# Reading a nanobody interface, swap by swap

Our starting design is a nanobody that lies across a helix and neighbouring loops of its target, a Ras-associating domain-containing protein from Biomphalaria, possibly just one domain of it. Every structure and outcome here is a computed prediction, not an experimental finding.

The target: MADISRAEASKDGHIAARIIYPNGSQLKKQLPLVDRDGDDMTYGEIKKNLLAEQEPGLDPKSYYLVLIEENNCIMPDDAYIVDSLQQLLLKTPPTFTFQRK

The starting nanobody: QVQLQESGGGLVQAGGSLRLSCAASGNISSIVGMGWYRQAPGKERELVASIILDVSITYADSVKGRFTISRDNAKNTVYLQMNSLKPEDTAVYYCAARPYGSGGLKFNGVEAFSYWGQGTQVTVSS

Structure prediction before any mutation:
């Protein structure tokens, strides 16, 4: 039961996350594991897409994406979401925010 | 190290069914995903189905609707239920596992999967 429910919440190659944006808004988003070319998705691409969608005037290069539950761990732009899944799945859901560089 | 052991291959008539099993042992916590690939003579190894934890299931277009991948986490075992088998499904089927830290490759590419079983033959007769 619980495993099936968790799988349904994260299915179709996405992981559910709560995002706290620089403007203070908080939204639930589905973060993809793979990009449109079939390559492993990076946190840099995720960060860029999240800001473009909700705060398009902000420069993604001016912010770190951080995972709050892991002591505001900075997610490097060239790191891959698939390699973080063990950490992320311990959260219900994981929470990311942005820190100004 | 991770060891993978396939079972369940064999000879079956077209339209029939088989169920493949792949048991994983060793350092299970180091793998993020498992899957099935197949290779027919003279062809490259191709993805059949993959399962990444409880987050992502992928099928090759040629098997969608006929094959189902599933996982029993308690047994560290992945299954491939193969229904409505066709002669073109004839191949050696390999279980494979993807470790953490192999990012930067095609998500379901052969190169991202570092562990492989010995393969099990599936033959579908007309």
């Amino acid at each position: 039961m619980a495993d099936i429910s968790r799988a349904e919440a994260s299915k179709d190659g996405h992981i559910a996350a709560r995002i706290i944006y620089p403007n203070g808004s908080q939204l639930k988003k589905q973060l993809p594991l793979v990009d449109r070319d079939g390559d492993d998705m990076t946190y840099g691409e995720i960060k860029k897409n999240l800001l473009a969608e909700q705060e398009p005037g902000l420069d993604p290069k001016s912010y770190y994406l951080v995972l709050i539950e892991e002591n505001n761990c900075i997610m490097p732009d060239d790191a891959y979401i698939v390699d973080s899944l063990q950490q992320l799945l311990l959260k219900t859901p994981p929470t990311f925010t942005f820190q100004r560089k | 190290q991770v060891q993978l052991q396939e079972s369940g291959g064999g000879l079956v008539q077209a339209g029939g069914s088989l169920r493949l099993s792949c048991a994983a042992s060793g350092n299970i916590s180091s793998i993020v995903g498992m899957g099935w690939y197949r290779q027919a003579p003279g062809k490259e190894r191709e993805l059949v189905a993959s399962i990444i934890l409880d987050v992502s299931i992928t099928y090759a277009d040629s098997v969608k609707g006929r094959f189902t991948i599933s996982r029993d986490n308690a047994k560290n075992t992945v299954y491939l239920q193969m229904n409505s088998l066709k002669p073109e499904d004839t191949a050696v089927y390999y279980c494979a596992a993807r470790p953490y830290g192999s990012g930067g490759l095609k998500f379901n590419g052969v190169e991202a999967f570092s562990y492989w079983g010995q393969g099990t033959q599936v033959t579908v007769s007309s």

We number sequentially along each chain, without an antibody scheme. The binder's V32 in CDR1 and L53 and V55 in CDR2 cover a hydrophobic patch including target L33, V82, L85 and L89. CDR3 runs from target D83 and Q86 to an acidic loop spanning D37 to D40. Each candidate is compared with the best design so far, the template.

## 1. S56->V

The S56->V variant is predicted to associate less readily than the template. This CDR2 serine only grazes target G13 and L33, yet with valine the binding pose becomes uncertain. A branched side chain may fit poorly here.

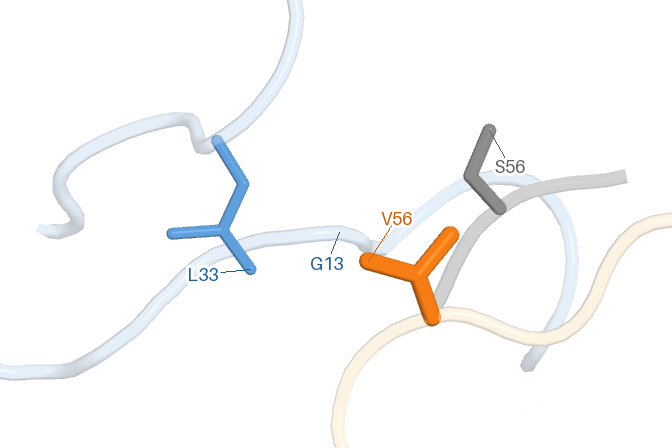
S56->V near target G13 and L33, with the old side chain gray, the new one orange and target residues blue. Here and below, any dashes link polar atoms that lie close in one sampled model; only those that persist from model to model count as bonds in the text.

## 2. R98->K and K106->R

Introduced together, R98->K and K106->R severely compromise predicted affinity. In the template's CDR3, R98 forms a salt bridge with target D40, and K106 with target D39. Both charges survive, but no reliable pose emerges, so charge alone seems insufficient. We can't separate the swaps here.

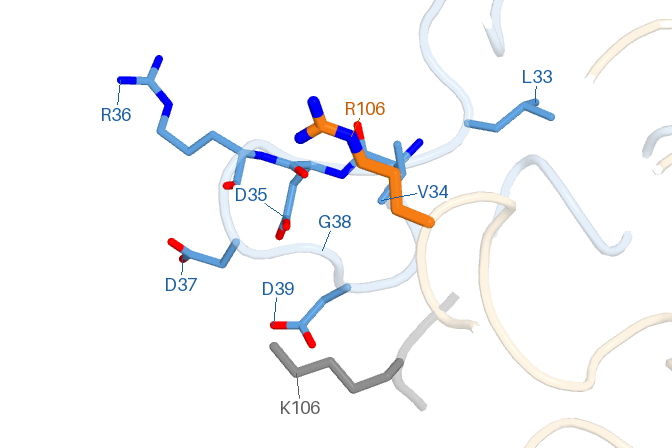
K106->R, laid onto the earlier pose, beside target D37, G38 and D39.

## 3. L105->N

The binder with L105->N is predicted to outbind the template by a wide margin. This CDR3 residue keeps its backbone pairing with target D40 and adds a backbone hydrogen bond to that aspartate. Elsewhere, binder S102 engages target D83, and binder I57 meets target K11. Asparagine plausibly suits these acidic surroundings better than a greasy leucine. We carry it forward.

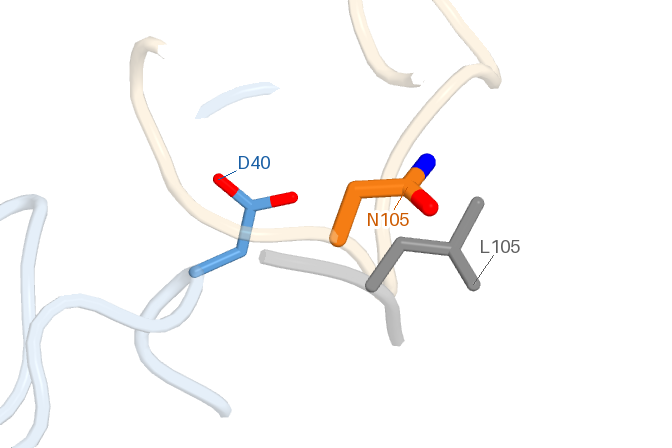
L105->N beside target D40.

## 4. L53->E and V55->L

With L53->E and V55->L, we get a variant predicted to associate more readily. In CDR2, the glutamate still lies against target L85 and L89, while the longer leucine adds target I15 and L85 to valine's contacts. Fuller coverage of the hydrophobic patch could explain the gain, though neither swap is isolated. Both enter the template.

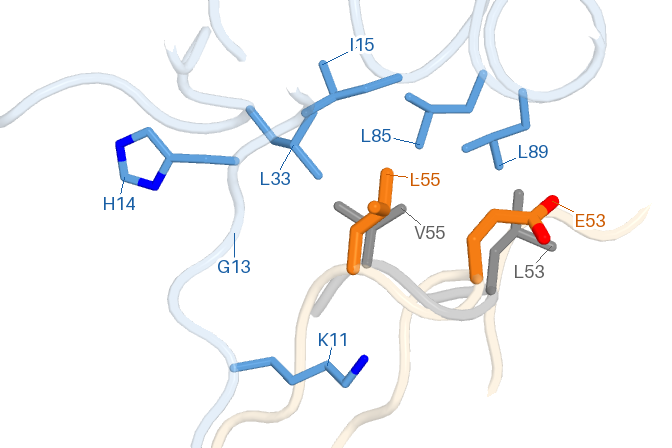
L53->E and V55->L among target I15, L33, L85 and L89.

## 5. S56->L and Y100->Q

Together, S56->L and Y100->Q sharply reduce modelled affinity. The leucine leans on target G13, while the CDR3 glutamine bonds to the target helix's backbone but loses tyrosine's packing against L85. The pose shifts, and binder V32 leaves target V82 and L85. Either swap could be responsible.

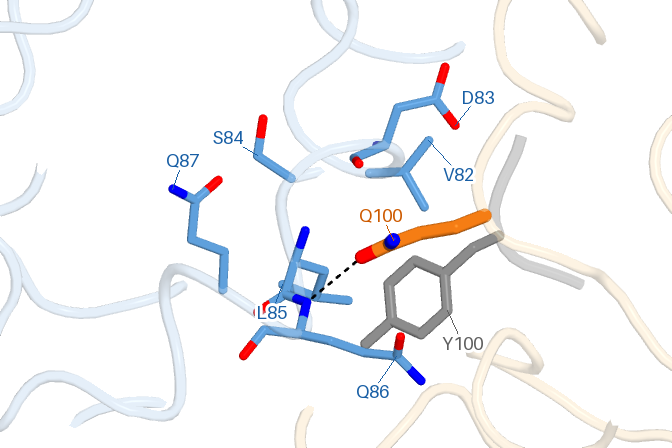
Y100->Q beside target D83, L85 and Q86.

## 6. G101->S

The binder with G101->S is expected to underperform the template badly. Glycine's backbone hydrogen-bonds to target D83, whereas serine hardly reaches it. This stretch of CDR3 probably needs a shape that glycine adopts more easily.

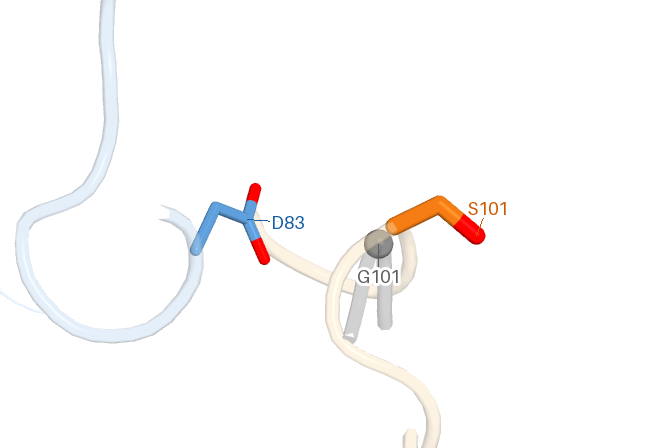
G101->S beside target D83.

## 7. I57->T

The I57->T variant is predicted to associate far less readily. Isoleucine rests against target K11 and pairs with its backbone; threonine keeps no lasting contact. Binder L55 also loses its backbone bond to target G13, suggesting that isoleucine's nonpolar bulk steadies this edge of CDR2.

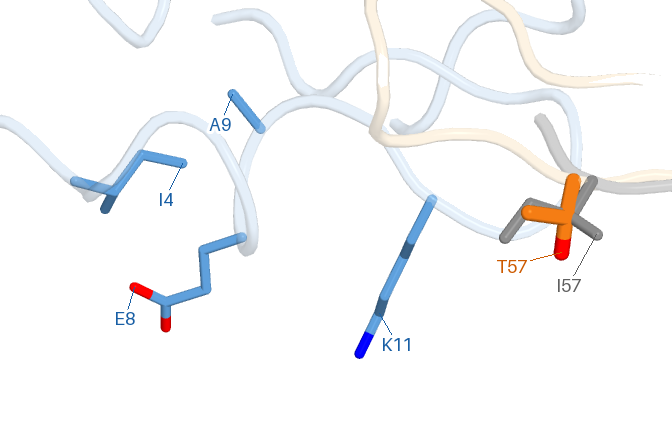
I57->T near target E8, A9 and K11.

## 8. L55->V and N105->L

Restoring two starting residues, L55->V and N105->L, compromises predicted affinity. Valine gives up target I15 and L85, though it gains contacts along target D12 to H14. Leucine keeps asparagine's backbone bonds to target D40, so those bonds alone probably don't explain asparagine's earlier benefit.

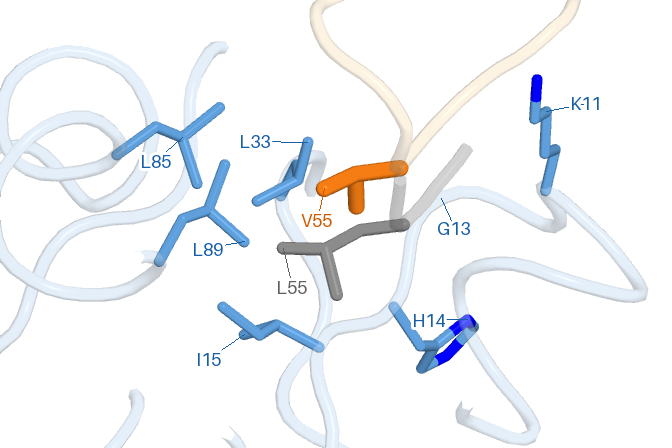
L55->V among target G13, H14, I15 and L85.

## 9. V32->L

The binder with V32->L is predicted to outbind the template. Both side chains sit against target V82 and L85, so the contacts don't explain the gain, and binder R98 even loses touch with V82. Perhaps the larger CDR1 residue fills the space more snugly. It joins the template.

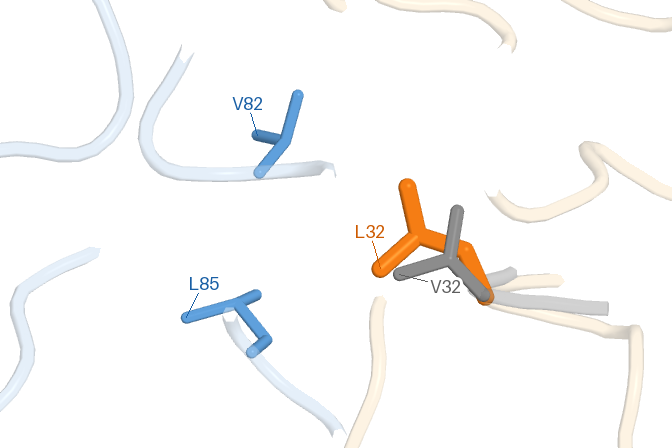
V32->L against target V82 and L85.

## 10. L55->V and Y100->F

Combine L55->V with Y100->F, and association is predicted to be far poorer. Valine again surrenders target I15 and L85. Phenylalanine, lacking tyrosine's hydroxyl, loses the hydrogen bond to target Q86's backbone and the contact with D83. Both losses may contribute.

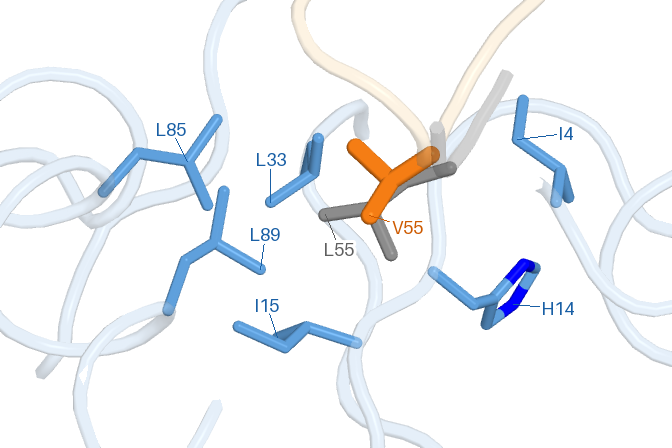
L55->V near target I15, L33, L85 and L89.

## 11. S56->A

Introduced into the binder, S56->A roughly conserves predicted affinity. Alanine, like serine, just brushes target K11 and G13. The hydroxyl seems dispensable when the side chain stays small. The template is unchanged.

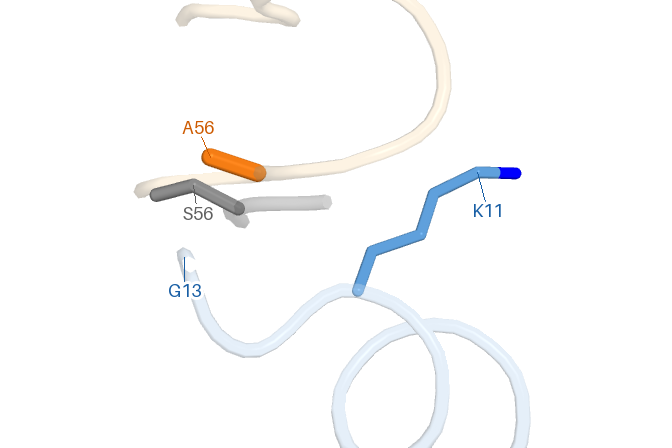
S56->A near target K11 and G13.

## 12. G104->D

The binder with G104->D is expected to fall far short of the template. This CDR3 glycine's backbone bonds to target D40, and with aspartate the pose is no longer dependable. Charge repulsion, crowding or backbone strain could each be at work.

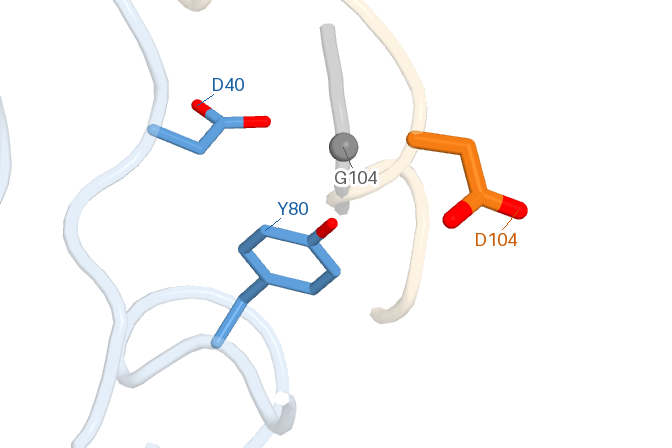
G104->D, laid onto the earlier pose, near target D40 and Y80.

## 13. Y100->F and G103->T

The variant carrying Y100->F and G103->T is predicted to associate much less readily. It removes the hydroxyl near target Q86 and puts a branched residue where glycine's backbone bonds to target D83. With no trustworthy pose, we can't apportion the damage.

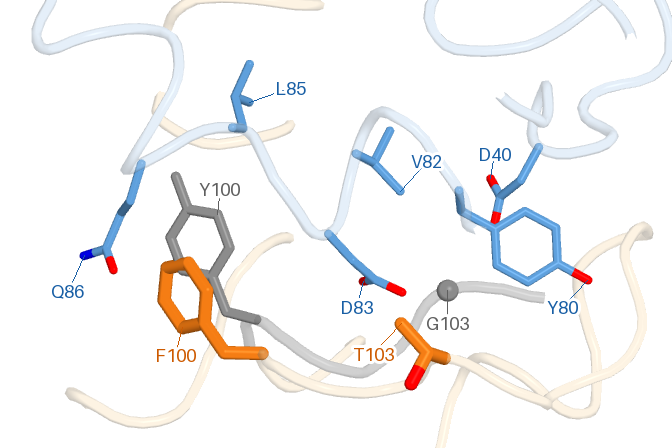
Y100->F and G103->T near target D83, L85 and Q86.

## 14. S114->G

With S114->G, modelled affinity is about conserved. Neither residue at this CDR3 position makes sustained contact with the target, which fits the indifference. We keep serine.

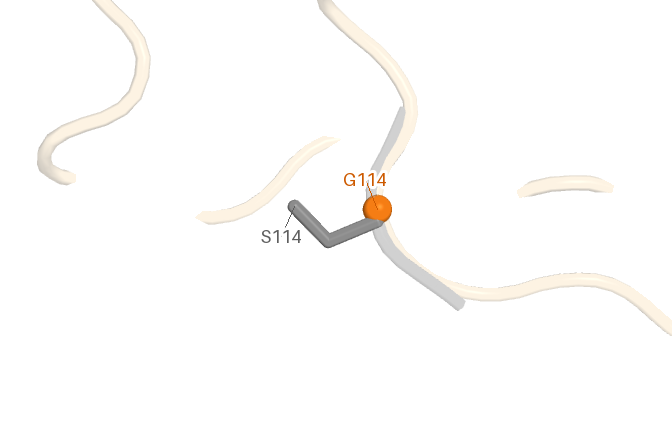
S114->G, with no target residue close enough to draw.

## 15. S102->L

The binder with S102->L is predicted to underperform the template heavily. Its backbone bond to target D83 persists, but binder D54 loses a hydrogen bond to target K11, and binder Y100 loses its bond to target Q86. A bulky residue in this CDR3 stretch may unsettle the wider fit.

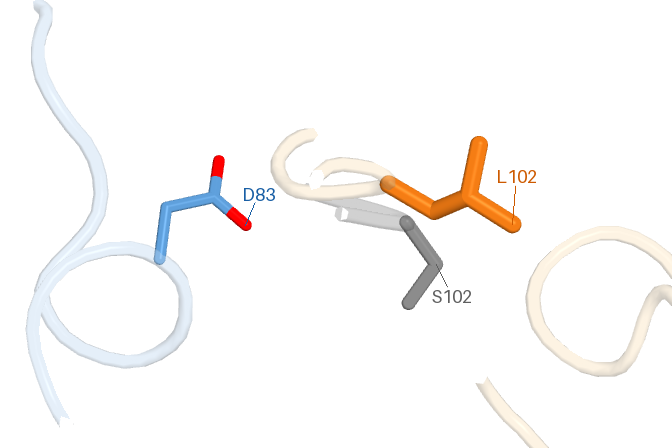
S102->L beside target D83.

## 16. K106->R

The K106->R variant is predicted to associate about as readily as the template, which stays. Arginine preserves the salt bridge with target D39 and the bond to target D37's backbone. That casts suspicion on R98->K in candidate 2, although the template has changed since.

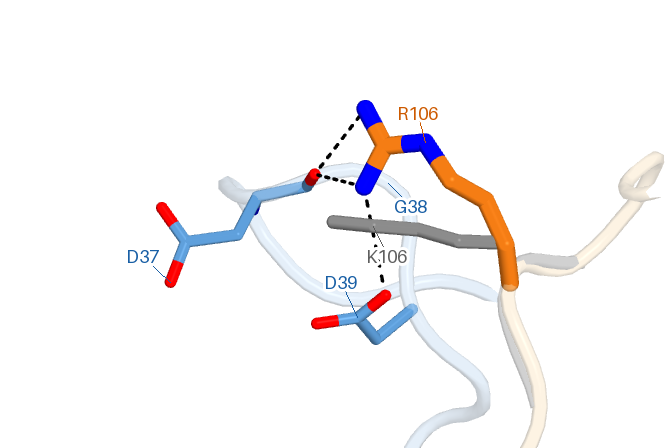
K106->R beside target D37, G38 and D39.

## 17. G104->L

Introducing G104->L greatly compromises predicted affinity. Glycine's backbone bond to target D40 gives way to an unresolved pose. Since neutral leucine fares as poorly as aspartate, space or backbone shape is a likelier constraint than charge.

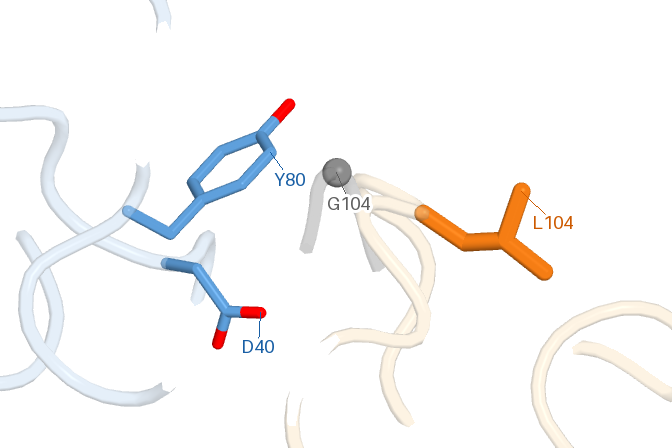
G104->L, near target D40 and Y80.

## 18. E53->L and N105->G

The binder with E53->L and N105->G is expected to trail the template by a long way. Leucine touches target L85 where glutamate touched L89, and glycine retains only the backbone pairing with target D40. The pose shifts, and binder L32 leaves target V82. Neither swap can be blamed separately.

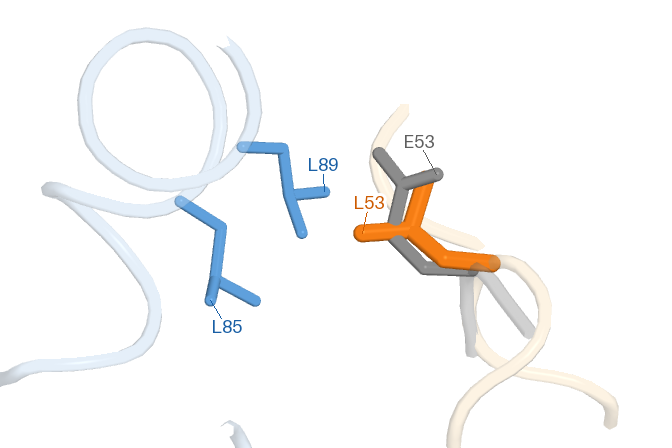
E53->L near target L85 and L89, with the old binder laid onto the new pose.

## 19. S56->A and S114->G

Pairing S56->A with S114->G gives a variant predicted to associate about as readily as the template. Alanine skims target G13, and glycine stays off the interface. The pose shifts, bringing both binder K64 and D61 near target E8, an attraction and a repulsion that may offset each other. The template stands.

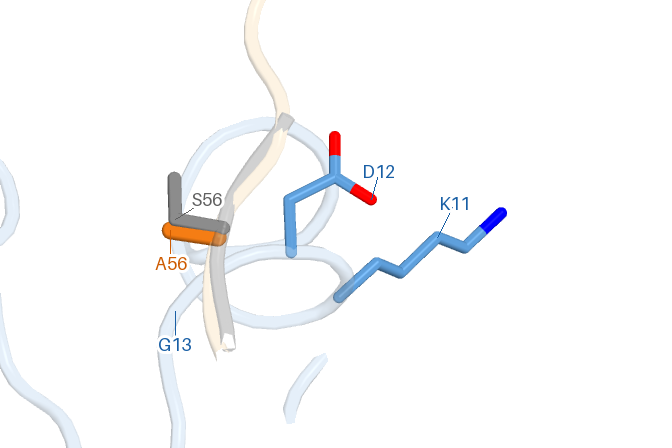
S56->A near target K11, D12 and G13.

## What this target wants

The best design is candidate 9, carrying V32->L, L53->E, V55->L and L105->N. Its interface is confidently modelled, and it is predicted to bind far better than the start.

Its sequence: QVQLQESGGGLVQAGGSLRLSCAASGNISSILGMGWYRQAPGKERELVASIIEDLSITYADSVKGRFTISRDNAKNTVYLQMNSLKPEDTAVYYCAARPYGSGGNKFNGVEAFSYWGQGTQVTVSS

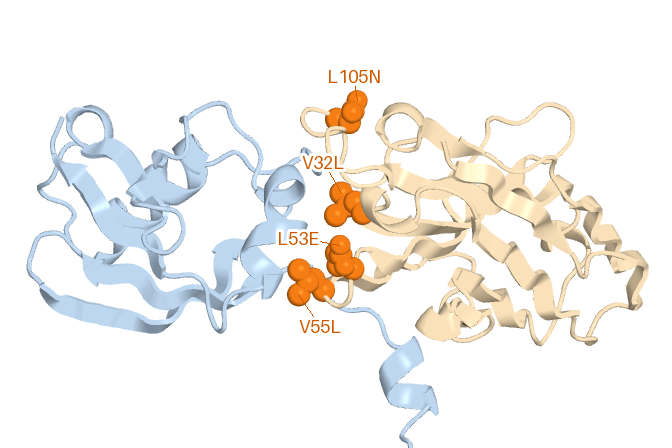
The whole final complex, with the target pale blue, the binder pale orange and the changed side chains as orange spheres.

The predictions favor nonpolar coverage of the target's hydrophobic patch, with leucine at binder position 32 and, alongside E53, at 55. They favor isoleucine at 57, against target K11. Binder Y100 and F107 also carry the interface, though Y100 is only changed in combination and F107 is untested.

Toward the target's aspartates, they favor a compact, polar CDR3 that bonds through its backbone: G101, S102 and G103 facing target D83, then G104 and N105 facing target D40. Arginine looks the safer choice at binder 98, while lysine or arginine serves at 106.

They argue against enlarging binder positions 101, 102 and 104, and probably 103, against threonine at 57, and against anything bulkier than serine or alanine at 56.